Side-chain replacements in a nanobody against a phage connector protein

The target is the phage gp6-like head-tail connector protein from Alphaproteobacteria.

Target sequence: MQVAVIAPPEEVVTLDEAKRHLRVESGDDDLSIAAYLAAAAGSIDGPAGWLGRAIGKQVLELRLDTFPYHCSTGIELPYPPIISVDEIRYRDRSGTEQVMDAADRRLIGTDSPRLVHDFWQSWPEAHHGPETVRIRYTAGYEDVPAPIKQAILLMLGHWYMNREAVAVGNSVITEMPLGVQALLAPFRVWAL

Starting nanobody, numbered sequentially along the chain: EVQLVESGGGVVQPGGSLRLSCAASGFTEPPPNMYWYRQAAGIERELIASIIGGEVKIYVDSVKGRFTISRDNSENTMYLQMNSLRAEDTGLYYCASSTDLSKVREDELDYWGQGTLVTVSS

Backbone model:
Amino acid sequence: MQVAVIAPPEEVVTLDEAKRHLRVESGDDDLSIAAYLAAAAGSIDGPAGWLGRAIGKQVLELRLDTFPYHCSTGIELPYPPIISVDEIRYRDRSGTEQVMDAADRRLIGTDSPRLVHDFWQSWPEAHHGPETVRIRYTAGYEDVPAPIKQAILLMLGHWYMNREAVAVGNSVITEMPLGVQALLAPFRVWAL
Amino acid sequence: EVQLVESGGGVVQPGGSLRLSCAASGFTEPPPNMYWYRQAAGIERELIASIIGGEVKIYVDSVKGRFTISRDNSENTMYLQMNSLRAEDTGLYYCASSTDLSKVREDELDYWGQGTLVTVSS
């Protein structure tokens, strides 16, 4: 099971909001503030983030080797909240690419949404192989909860005031202060 | 090897629109920061738009509201939609990128394109 980011998230906290939080009026540090802001948001948002949620509206693609054999279990879409299921593609048993009719599937649930096939019907027969089923969906908040925006601002403020060399690549961005984790805890989605 | 290739430049009348593209190739993953720079005759090259961390978009005041930067990760391409073009927008437009989110200054950027010419004249 793999999740790819197809379209990156929309801004959760704007540069102007960040600058107001930091009480910075000049444009001299705009790029540096933007880098810290992106690091703060990226540390919690989406498949690369700590929270297990999509925060900014973004397009994700869930990739599976095959459909579930029981129609009653459905497919759980990771990184809620889920806004819409945009397209489902799969290779059938002959290896031909197919697009599932939108009328044949439904998204149910709000905070733990599941994609289900139409009631009383089986999922299509698909070739069993890597990434045979690809579910493209839009996830994130239409209106980002205030505690999440505040957590981003607090991380930004901490890093900006200390102006530490924060490496984005492979090391530093996942560390966050205890107060920030407490603020985010109600939103955390635990992966198995 | 890593390359950035700009396209979409041309001649347009004031008030017109152009869409520039910057195709990135040779990257193992999309670079986190991408930039549009502009150089007019007799002026130092200037940053006009950027997308930082794939998310944060910054524009210089002279293009805010007229230009829109965007990115398509599936095509590994950045775009600059330029509307309401003015004669002062004439210049050579470069895309640039860095592979490190913290590298944001012009002298820190890892990769540059060759540029695409935009001419706004009546």
């Amino acid at each position: 099971m793999q999740v790819a980011v197809i379209a990156p998230p929309e801004e959760v906290v704007t540069l102007d909001e960040a600058k107001r939080h930091l009480r910075v009026e000049s444009g001299d540090d705009d790029l540096s503030i933007a880098a810290y802001l992106a690091a703060a948001a990226g540390s919690i948002d989406g498949p690369a983030g700590w929270l297990g949620r999509a925060i900014g509206k973004q397009v994700l693609e869930l990739r599976l080797d095959t459909f579930p054999y029981h129609c009653s279990t459905g497919i759980e879409l990771p990184y809620p909240p889920i806004i819409s299921v945009d397209e489902i593609r799969y290779r059938d048993r002959s290896g031909t690419e197919q697009v599932m009719d939108a009328a044949d599937r439904r998204l149910i649930g709000t905070d733990s949404p599941r994609l289900v096939h139409d009631f009383w019907q089986s999922w299509p027969e698909a070739h069993h192989g890597p990434e045979t089923v690809r579910i493209r969906y839009t996830a994130g908040y239409e209106d980002v909860p205030a505690p999440i925006k505040q957590a981003i601002l607090l991380m930004l403020g901490h890093w900006y005031m200390n102006r530490e060399a924060v490496a984005v690549g492979n090391s530093v961005i996942t560390e966050m202060p205890l107060g920030v984790q407490a603020l985010l805890a109600p939103f955390r989605v635990w992966a198995l | 090897e890593v390359q950035l290739v700009e396209s979409g430049g041309g001649v347009v009348q004031p008030g017109g629109s152009l869409r520039l593209s910057c195709a990135a190739s040779g990257f193992t993953e999309p670079p986190p920061n991408m930039y549009w720079y502009r150089q007019a005759a007799g002026i130092e090259r200037e940053l006009i738009a950027s997308i930082i961390g794939g998310e944060v978009k910054i524009y210089v005041d002279s293009v805010k509201g007229r230009f829109t930067i965007s990115r398509d990760n599936s095509e590994n391409t950045m775009y600059l939609q330029m509307n309401s073009l003015r004669a002062e927008d004439t210049g050579l437009y470069y895309c640039a990128s860095s592979t490190d989110l913290s590298k944001v200054r012009e002298d820190e950027l890892d990769y540059w394109g060759q540029g695409t010419l935009v001419t706004v004249s009546s």

Nothing here is measured in a laboratory: every structure and every outcome is a computed prediction.

Round 1. Do methionine in place of Ser50 and asparagine in place of Glu55, both in the binder's CDR2, reduce predicted binding?

Result: Yes, they reduce it, so the starting design remains the parent sequence, the best so far and the basis for the next round. Ser50 grazes target Leu31, while Glu55 rests against target Pro9 and Glu11 and hydrogen-bonds to the Val12 backbone. The variant cannot be placed reliably, and neither replacement can be singled out.

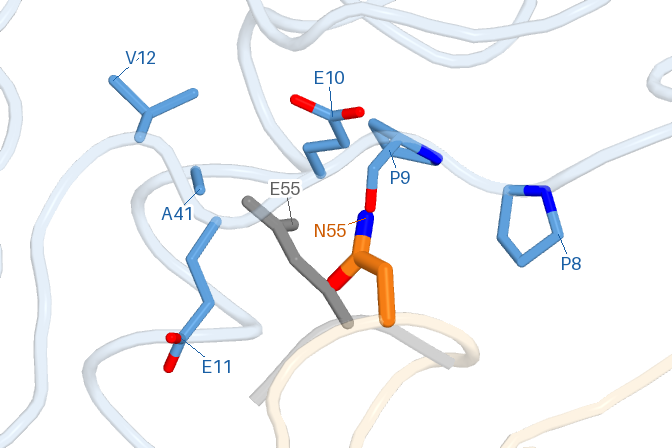
Asparagine in place of Glu55, overlaid on the parent pose near target Pro9, Glu11 and Val12, with the old side chain gray, the new one orange and target residues blue. In every panel, a dashed line is a polar contact in that particular model; some don't hold up in repeat predictions, and the text doesn't count them.

Round 2. Does tyrosine in place of the binder's Val104, in CDR3, weaken or strengthen the modelled grip?

Result: It weakens it, and the parent sequence stays. Valine makes a compact hydrophobic contact with target Leu31. The tyrosine's position is uncertain, but its large ring may fit that spot poorly.

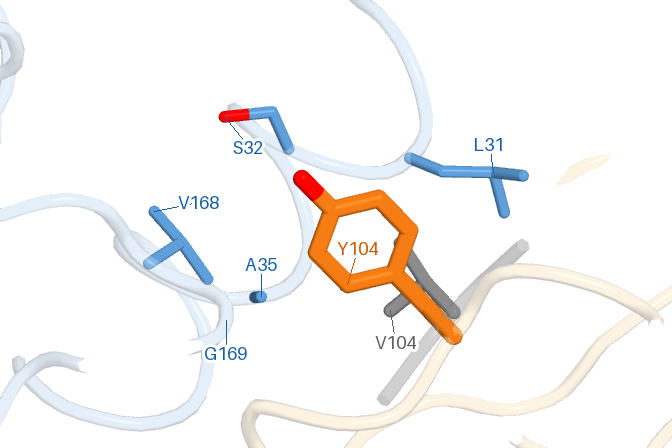
Tyrosine in place of Val104, near target Leu31, Ser32 and Ala35.

Round 3. What is the verdict on valine in place of Leu101 and tryptophan in place of Ser102, both in CDR3?

Result: Detrimental to predicted binding, so neither is kept. Leu101 lies against target Ala35, Ala39 and Val168, and Ser102 just reaches Val168. No dependable arrangement emerges for the variant; valine may be too short, or tryptophan too bulky.

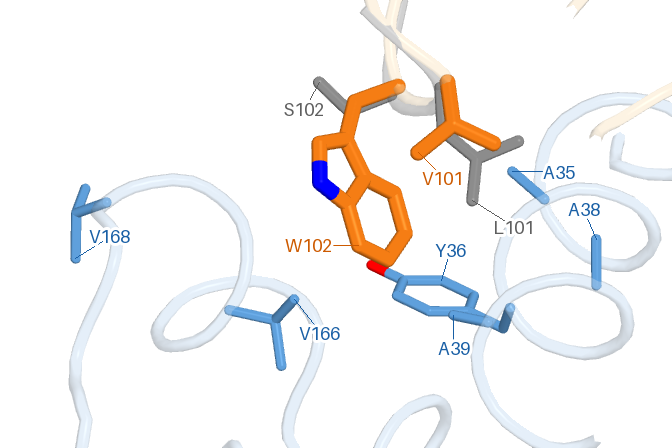
Valine in place of Leu101 and tryptophan in place of Ser102, near target Ala35, Tyr36, Ala39 and Val168.

Round 4. Would I regret ordering the binder with tryptophan in place of Val56 and glutamine in place of Val104?

Result: Probably; predicted binding gets far worse, and both are dropped. Val56, in CDR2, nestles against the target helix at Ala34, Leu37 and Ala38, while Val104 meets target Leu31. The new contacts are unresolved, but a large ring could crowd the helix, and a polar amide is a poor partner for leucine.

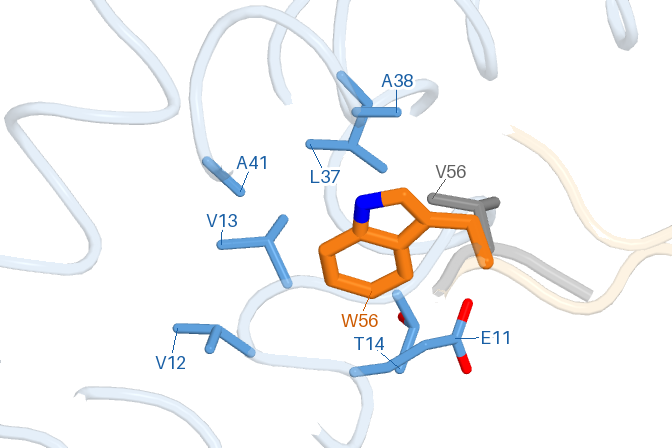
Tryptophan in place of Val56, overlaid on the parent pose near target Val12, Leu37 and Ala38.

Round 5. If we put asparagine in place of Lys57 in CDR2, do we lose affinity?

Result: Yes, computed affinity falls, so lysine stays. Lys57 only brushes target Glu11, and the variant has no trustworthy placement, so contacts do not explain the loss. Removing a positive charge near a glutamate may contribute.

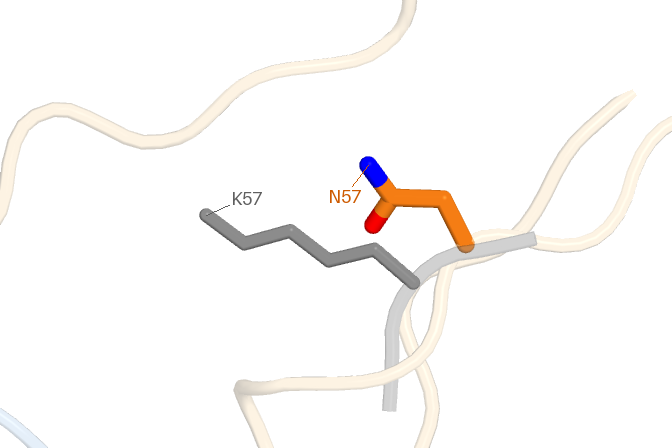
Asparagine in place of Lys57, with no target residue close enough to draw.

Round 6. Do tryptophan in place of Ile52 and isoleucine in place of Glu55, both in CDR2, reduce predicted binding?

Result: Yes, greatly, and the parent sequence stands. Ile52 sits against target Ala34 and Ala35, whose small side chains let the binder approach closely. Although the new geometry is uncertain, tryptophan might prevent that approach, and an isoleucine side chain cannot reproduce Glu55's hydrogen bond.

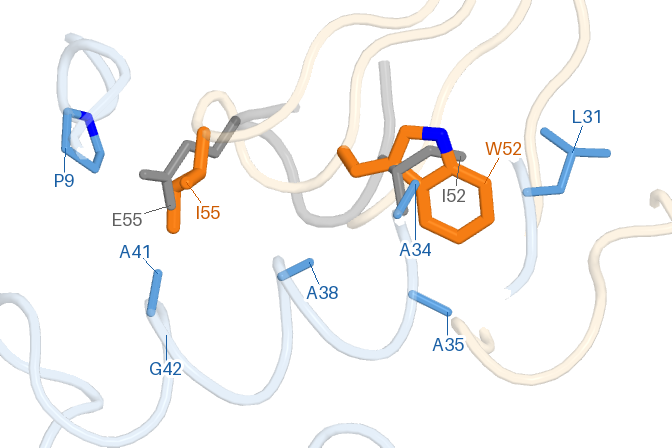
Tryptophan in place of Ile52 and isoleucine in place of Glu55, near target Pro9, Ala34, Ala35 and Ala38.

Round 7. Do leucine in place of Ile52 and leucine in place of Gly53 weaken or strengthen the binder's modelled grip?

Result: They weaken it sharply and are discarded. Gly53 skims target Ala38, beside Ile52's contact with the helix. With no reliable structure to consult, either an added side chain at 53 or altered branching at 52 could be spoiling a close fit.

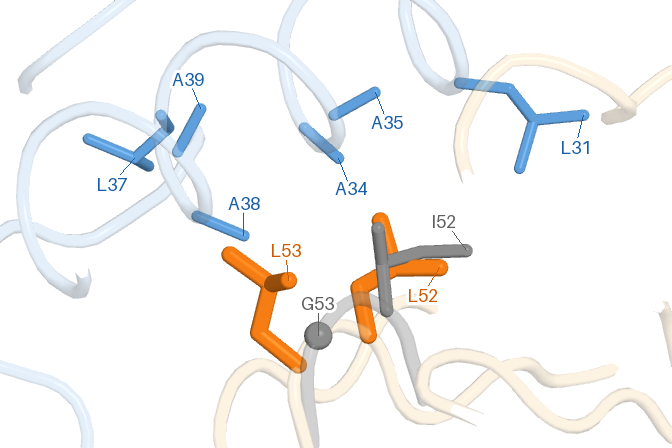
Leucines in place of Ile52 and Gly53, overlaid on the parent pose near target Ala34, Ala35 and Ala38.

Round 8. What is the verdict on methionine in place of Gly54 in CDR2?

Result: Strongly detrimental in the prediction, so glycine stays. Gly54 makes only glancing contact with target Pro8 and Pro9, yet this replacement alone leaves the docking uncertain. The loop may need glycine's small size or its unusual backbone angles.

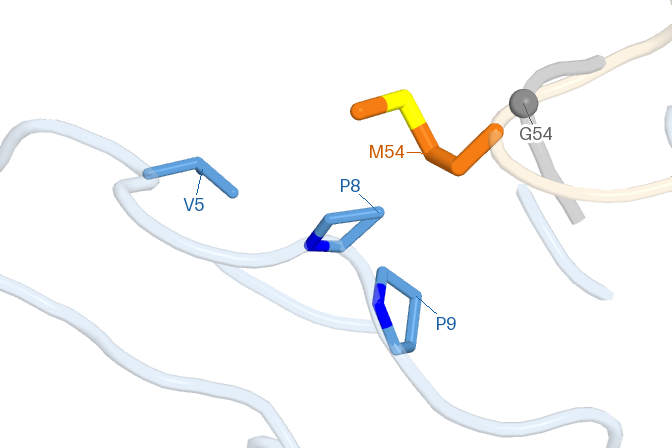
Methionine in place of Gly54, near target Val5, Pro8 and Pro9.

Round 9. Would I regret ordering the binder with isoleucine in place of Gly54 and tryptophan in place of Val104?

Result: Probably; expected binding is much worse, and neither is retained. Bulk is added where the parent approaches target Pro8, Pro9 and Leu31, and no clear binding mode is found. Both positions have already fared badly when enlarged separately, so both may contribute.

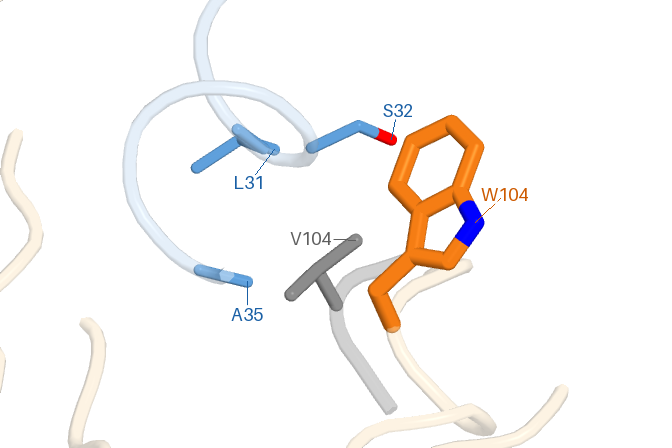
Tryptophan in place of Val104, overlaid on the parent pose near target Leu31, Ser32 and Ala35.

Round 10. If we give the binder arginine in place of Lys57 and phenylalanine in place of Leu101, do we lose affinity?

Result: No, predicted affinity is about the same, and the parent sequence stays. Where lysine made little contact, arginine hydrogen-bonds to the backbone of target Pro9, and its own backbone bonds to target Glu11. Binder Glu55 also gains contact with target Ala38 and Gly42. Phenylalanine, however, keeps target Ala35 while losing Ala39 and Val168, so gains and losses may cancel.

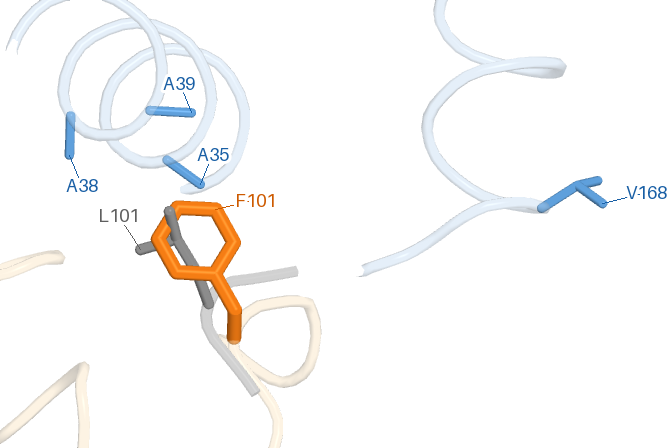
Phenylalanine in place of Leu101, near target Ala35, Ala39 and Val168.

Round 11. Do histidine in place of Glu55 and asparagine in place of Val56, both in CDR2, reduce predicted binding?

Result: Yes, they reduce it, and both are set aside. The variant's contacts cannot be read with confidence. Asparagine brings a polar group to where valine covered target Ala34, Leu37 and Ala38, and histidine may miss glutamate's bond to the target Val12 backbone.

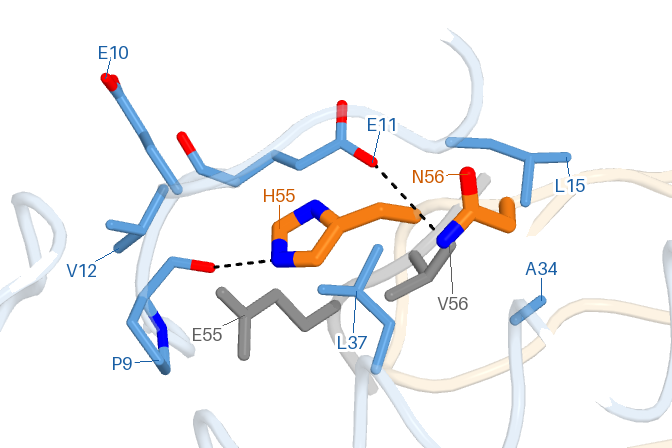
Histidine in place of Glu55 and asparagine in place of Val56, near target Glu11, Val12, Ala34 and Leu37.

Round 12. Do arginine in place of Ser50 and glutamine in place of Glu55 weaken or strengthen the binder's modelled grip?

Result: They weaken it severely and are not kept. Glutamine removes a negative charge near target Asp45, which might seem helpful, but arginine puts a long, charged chain near hydrophobic target Leu31. That mismatch is a plausible cause, though the complex is unresolved and neither replacement is tested alone.

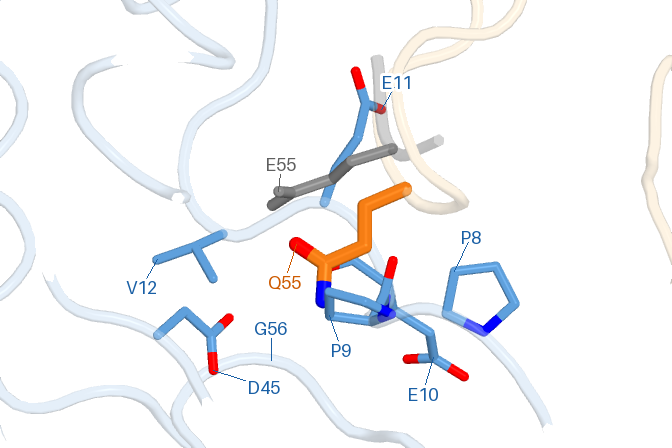
Glutamine in place of Glu55, overlaid on the parent pose near target Pro9, Glu11, Val12 and Asp45.

Round 13. What is the verdict on alanine in place of Gly54 and proline in place of Ile58, both in CDR2?

Result: Highly detrimental to computed binding, so the parent sequence holds. Ile58 covers target Leu15, Leu31 and Ala34. The variant has no convincing fit; proline could lose that coverage and distort the backbone, while even alanine may be too much at 54.

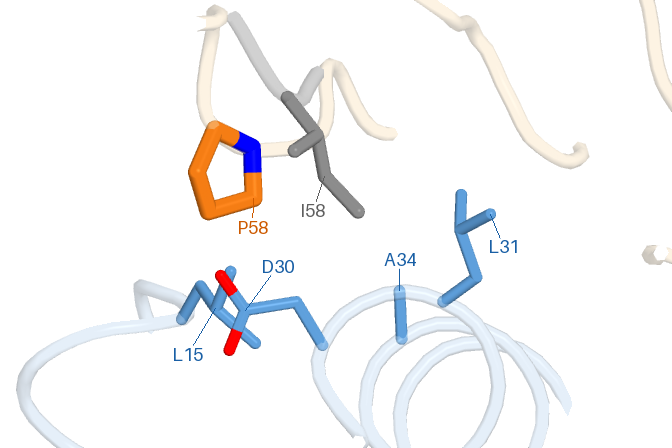
Proline in place of Ile58, overlaid on the parent pose near target Leu15, Leu31 and Ala34.

Round 14. Would I regret ordering methionine in place of Tyr35 in CDR1 with phenylalanine in place of Ser102 in CDR3?

Result: No, predicted binding improves, and this variant becomes the parent sequence. Serine hardly reached target Val168, whereas phenylalanine lies against target Ala35, Tyr36 and Ile173. Binder Met35 has no steady contact where tyrosine grazed target Leu31, but binder Ile52 now meets that leucine. The ring's hydrophobic contacts offer a likely explanation, although methionine may help indirectly.

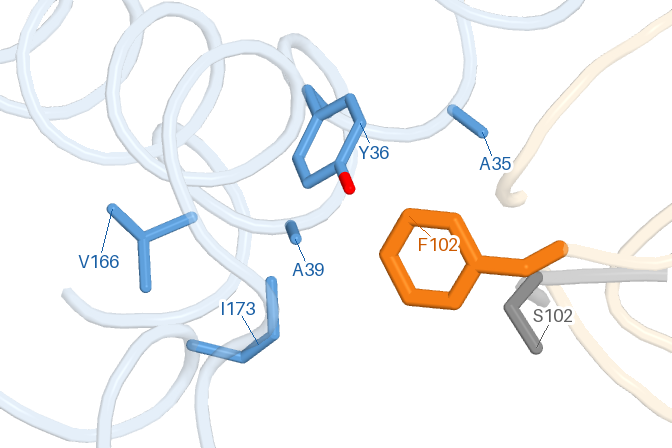
Phenylalanine in place of Ser102, near target Ala35, Tyr36 and Ile173.

Round 15. If we put glycine in place of the binder's Ile52, do we lose affinity?

Result: Yes, predicted affinity falls steeply, so isoleucine stays. Ile52 now spans target Leu31, Ala34 and Ala35, and without it the binder's placement is doubtful. Removing the side chain probably leaves a gap in the hydrophobic interface and may loosen the loop.

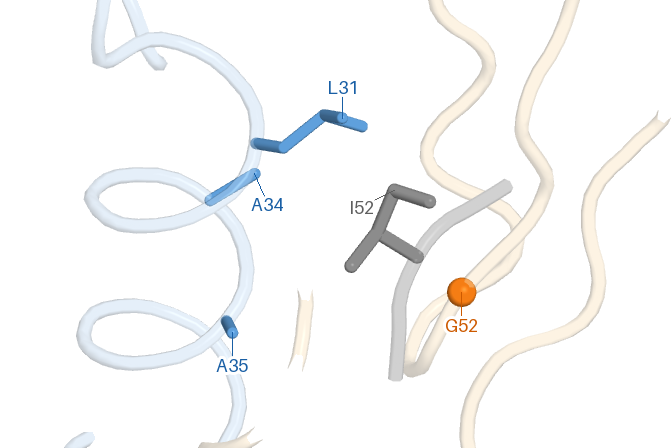
Glycine in place of Ile52, near target Leu31, Ala34 and Ala35.

Round 16. Do leucine in place of Ile58 and tyrosine in place of Phe102 reduce the nanobody's predicted binding?

Result: Yes, by a wide margin, and both are dropped. These conservative replacements leave no reliable view of the contacts. Leucine's branching may suit target Leu15, Leu31 and Ala34 less well, or tyrosine's hydroxyl may lack room or a partner near target Tyr36 and Ile173.

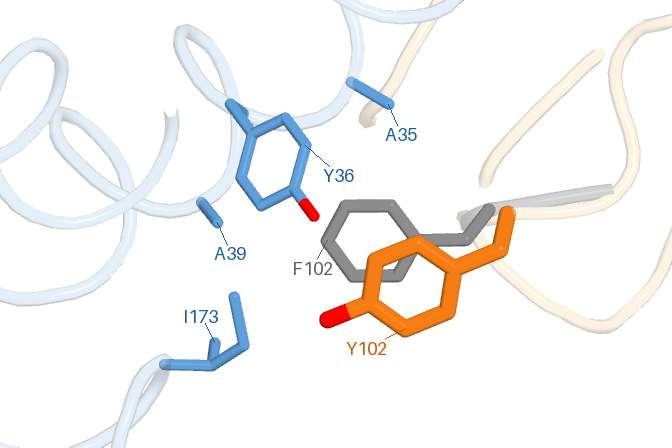
Tyrosine in place of Phe102, overlaid on the parent pose near target Ala35, Tyr36 and Ile173.

Round 17. Do serine in place of Gly54 and phenylalanine in place of Leu101 weaken or strengthen the binder's modelled grip?

Result: They weaken it greatly, and the parent sequence is unchanged. Gly54 borders target Pro8 and Pro9, and Leu101 meets target Ala35 and Ala39; the new contacts are uncertain. Phenylalanine was tolerated in round 10, which points toward serine, although that round had Arg57 and lacked the neighbouring Phe102.

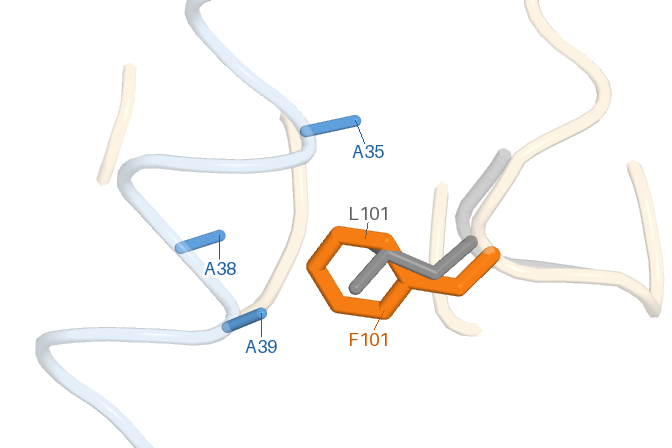
Phenylalanine in place of Leu101, overlaid on the parent pose near target Ala35, Ala38 and Ala39.

Round 18. What is the verdict on tyrosine in place of Glu55 in CDR2?

Result: Strongly beneficial to predicted binding, and it is kept. In the parent sequence, Glu55 has lost its earlier contacts and still sits near the like charge of target Asp45. Tyrosine rests against target Glu10, Glu11, Ala38 and Ala41 and hydrogen-bonds to the backbone of Val12 and Val13. It probably helps by bridging the target's loop and helix while removing the repulsion. Losing the charge did not suffice in earlier variants, though each carried a second replacement.

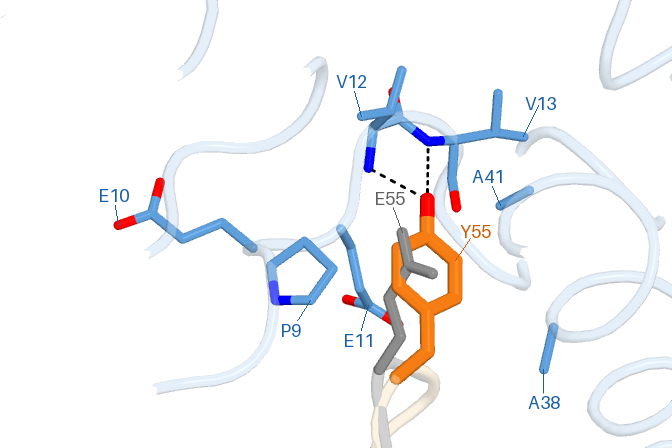
Tyrosine in place of Glu55, near target Glu10, Glu11, Val12, Val13, Ala38 and Ala41.

The best design overall carries Met35, Tyr55 and Phe102. It ranks far above the starting nanobody in predicted binding, and its interface is modelled with moderate confidence.

Final sequence: EVQLVESGGGVVQPGGSLRLSCAASGFTEPPPNMMWYRQAAGIERELIASIIGGYVKIYVDSVKGRFTISRDNSENTMYLQMNSLRAEDTGLYYCASSTDLFKVREDELDYWGQGTLVTVSS

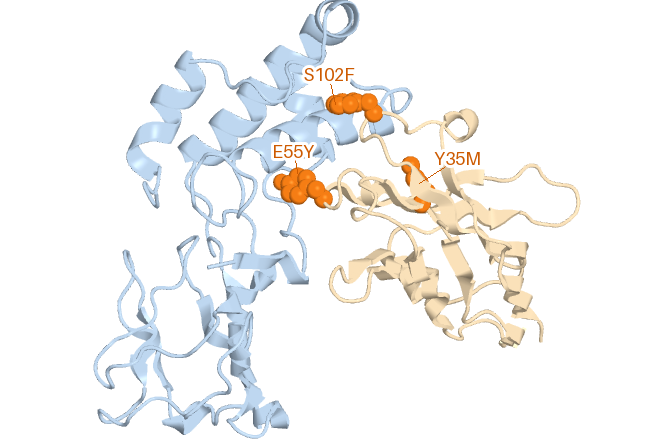
The whole final complex, with the target pale blue, the binder pale orange and the side chains that differ from the start as orange spheres.

The predictions favor a binder that covers the target helix from Leu31 to Ala41 with closely fitting hydrophobic side chains. Binder Ile52, Val56, Ile58, Leu101 and Val104 supply the aliphatic surface, helped by framework Leu47. Position 55 does best with tyrosine, whose ring offers contact and whose hydroxyl can reach the target backbone. Phenylalanine at 102, tested together with Met35, extends the coverage to target Tyr36 and Ile173. At the edge, the backbone of binder Lys57 bonds to target Glu11, and framework Asn73 and Ser74 meet target Ile6.

The predictions disfavor replacing binder Gly54, stripping the side chain from 52, or putting asparagine at 57 or a large ring at 104. Paired replacements warn more tentatively against bulk at 50, 52, 53 and 56, polar groups at 56 and 104, and even modest changes to Ile58 or Phe102.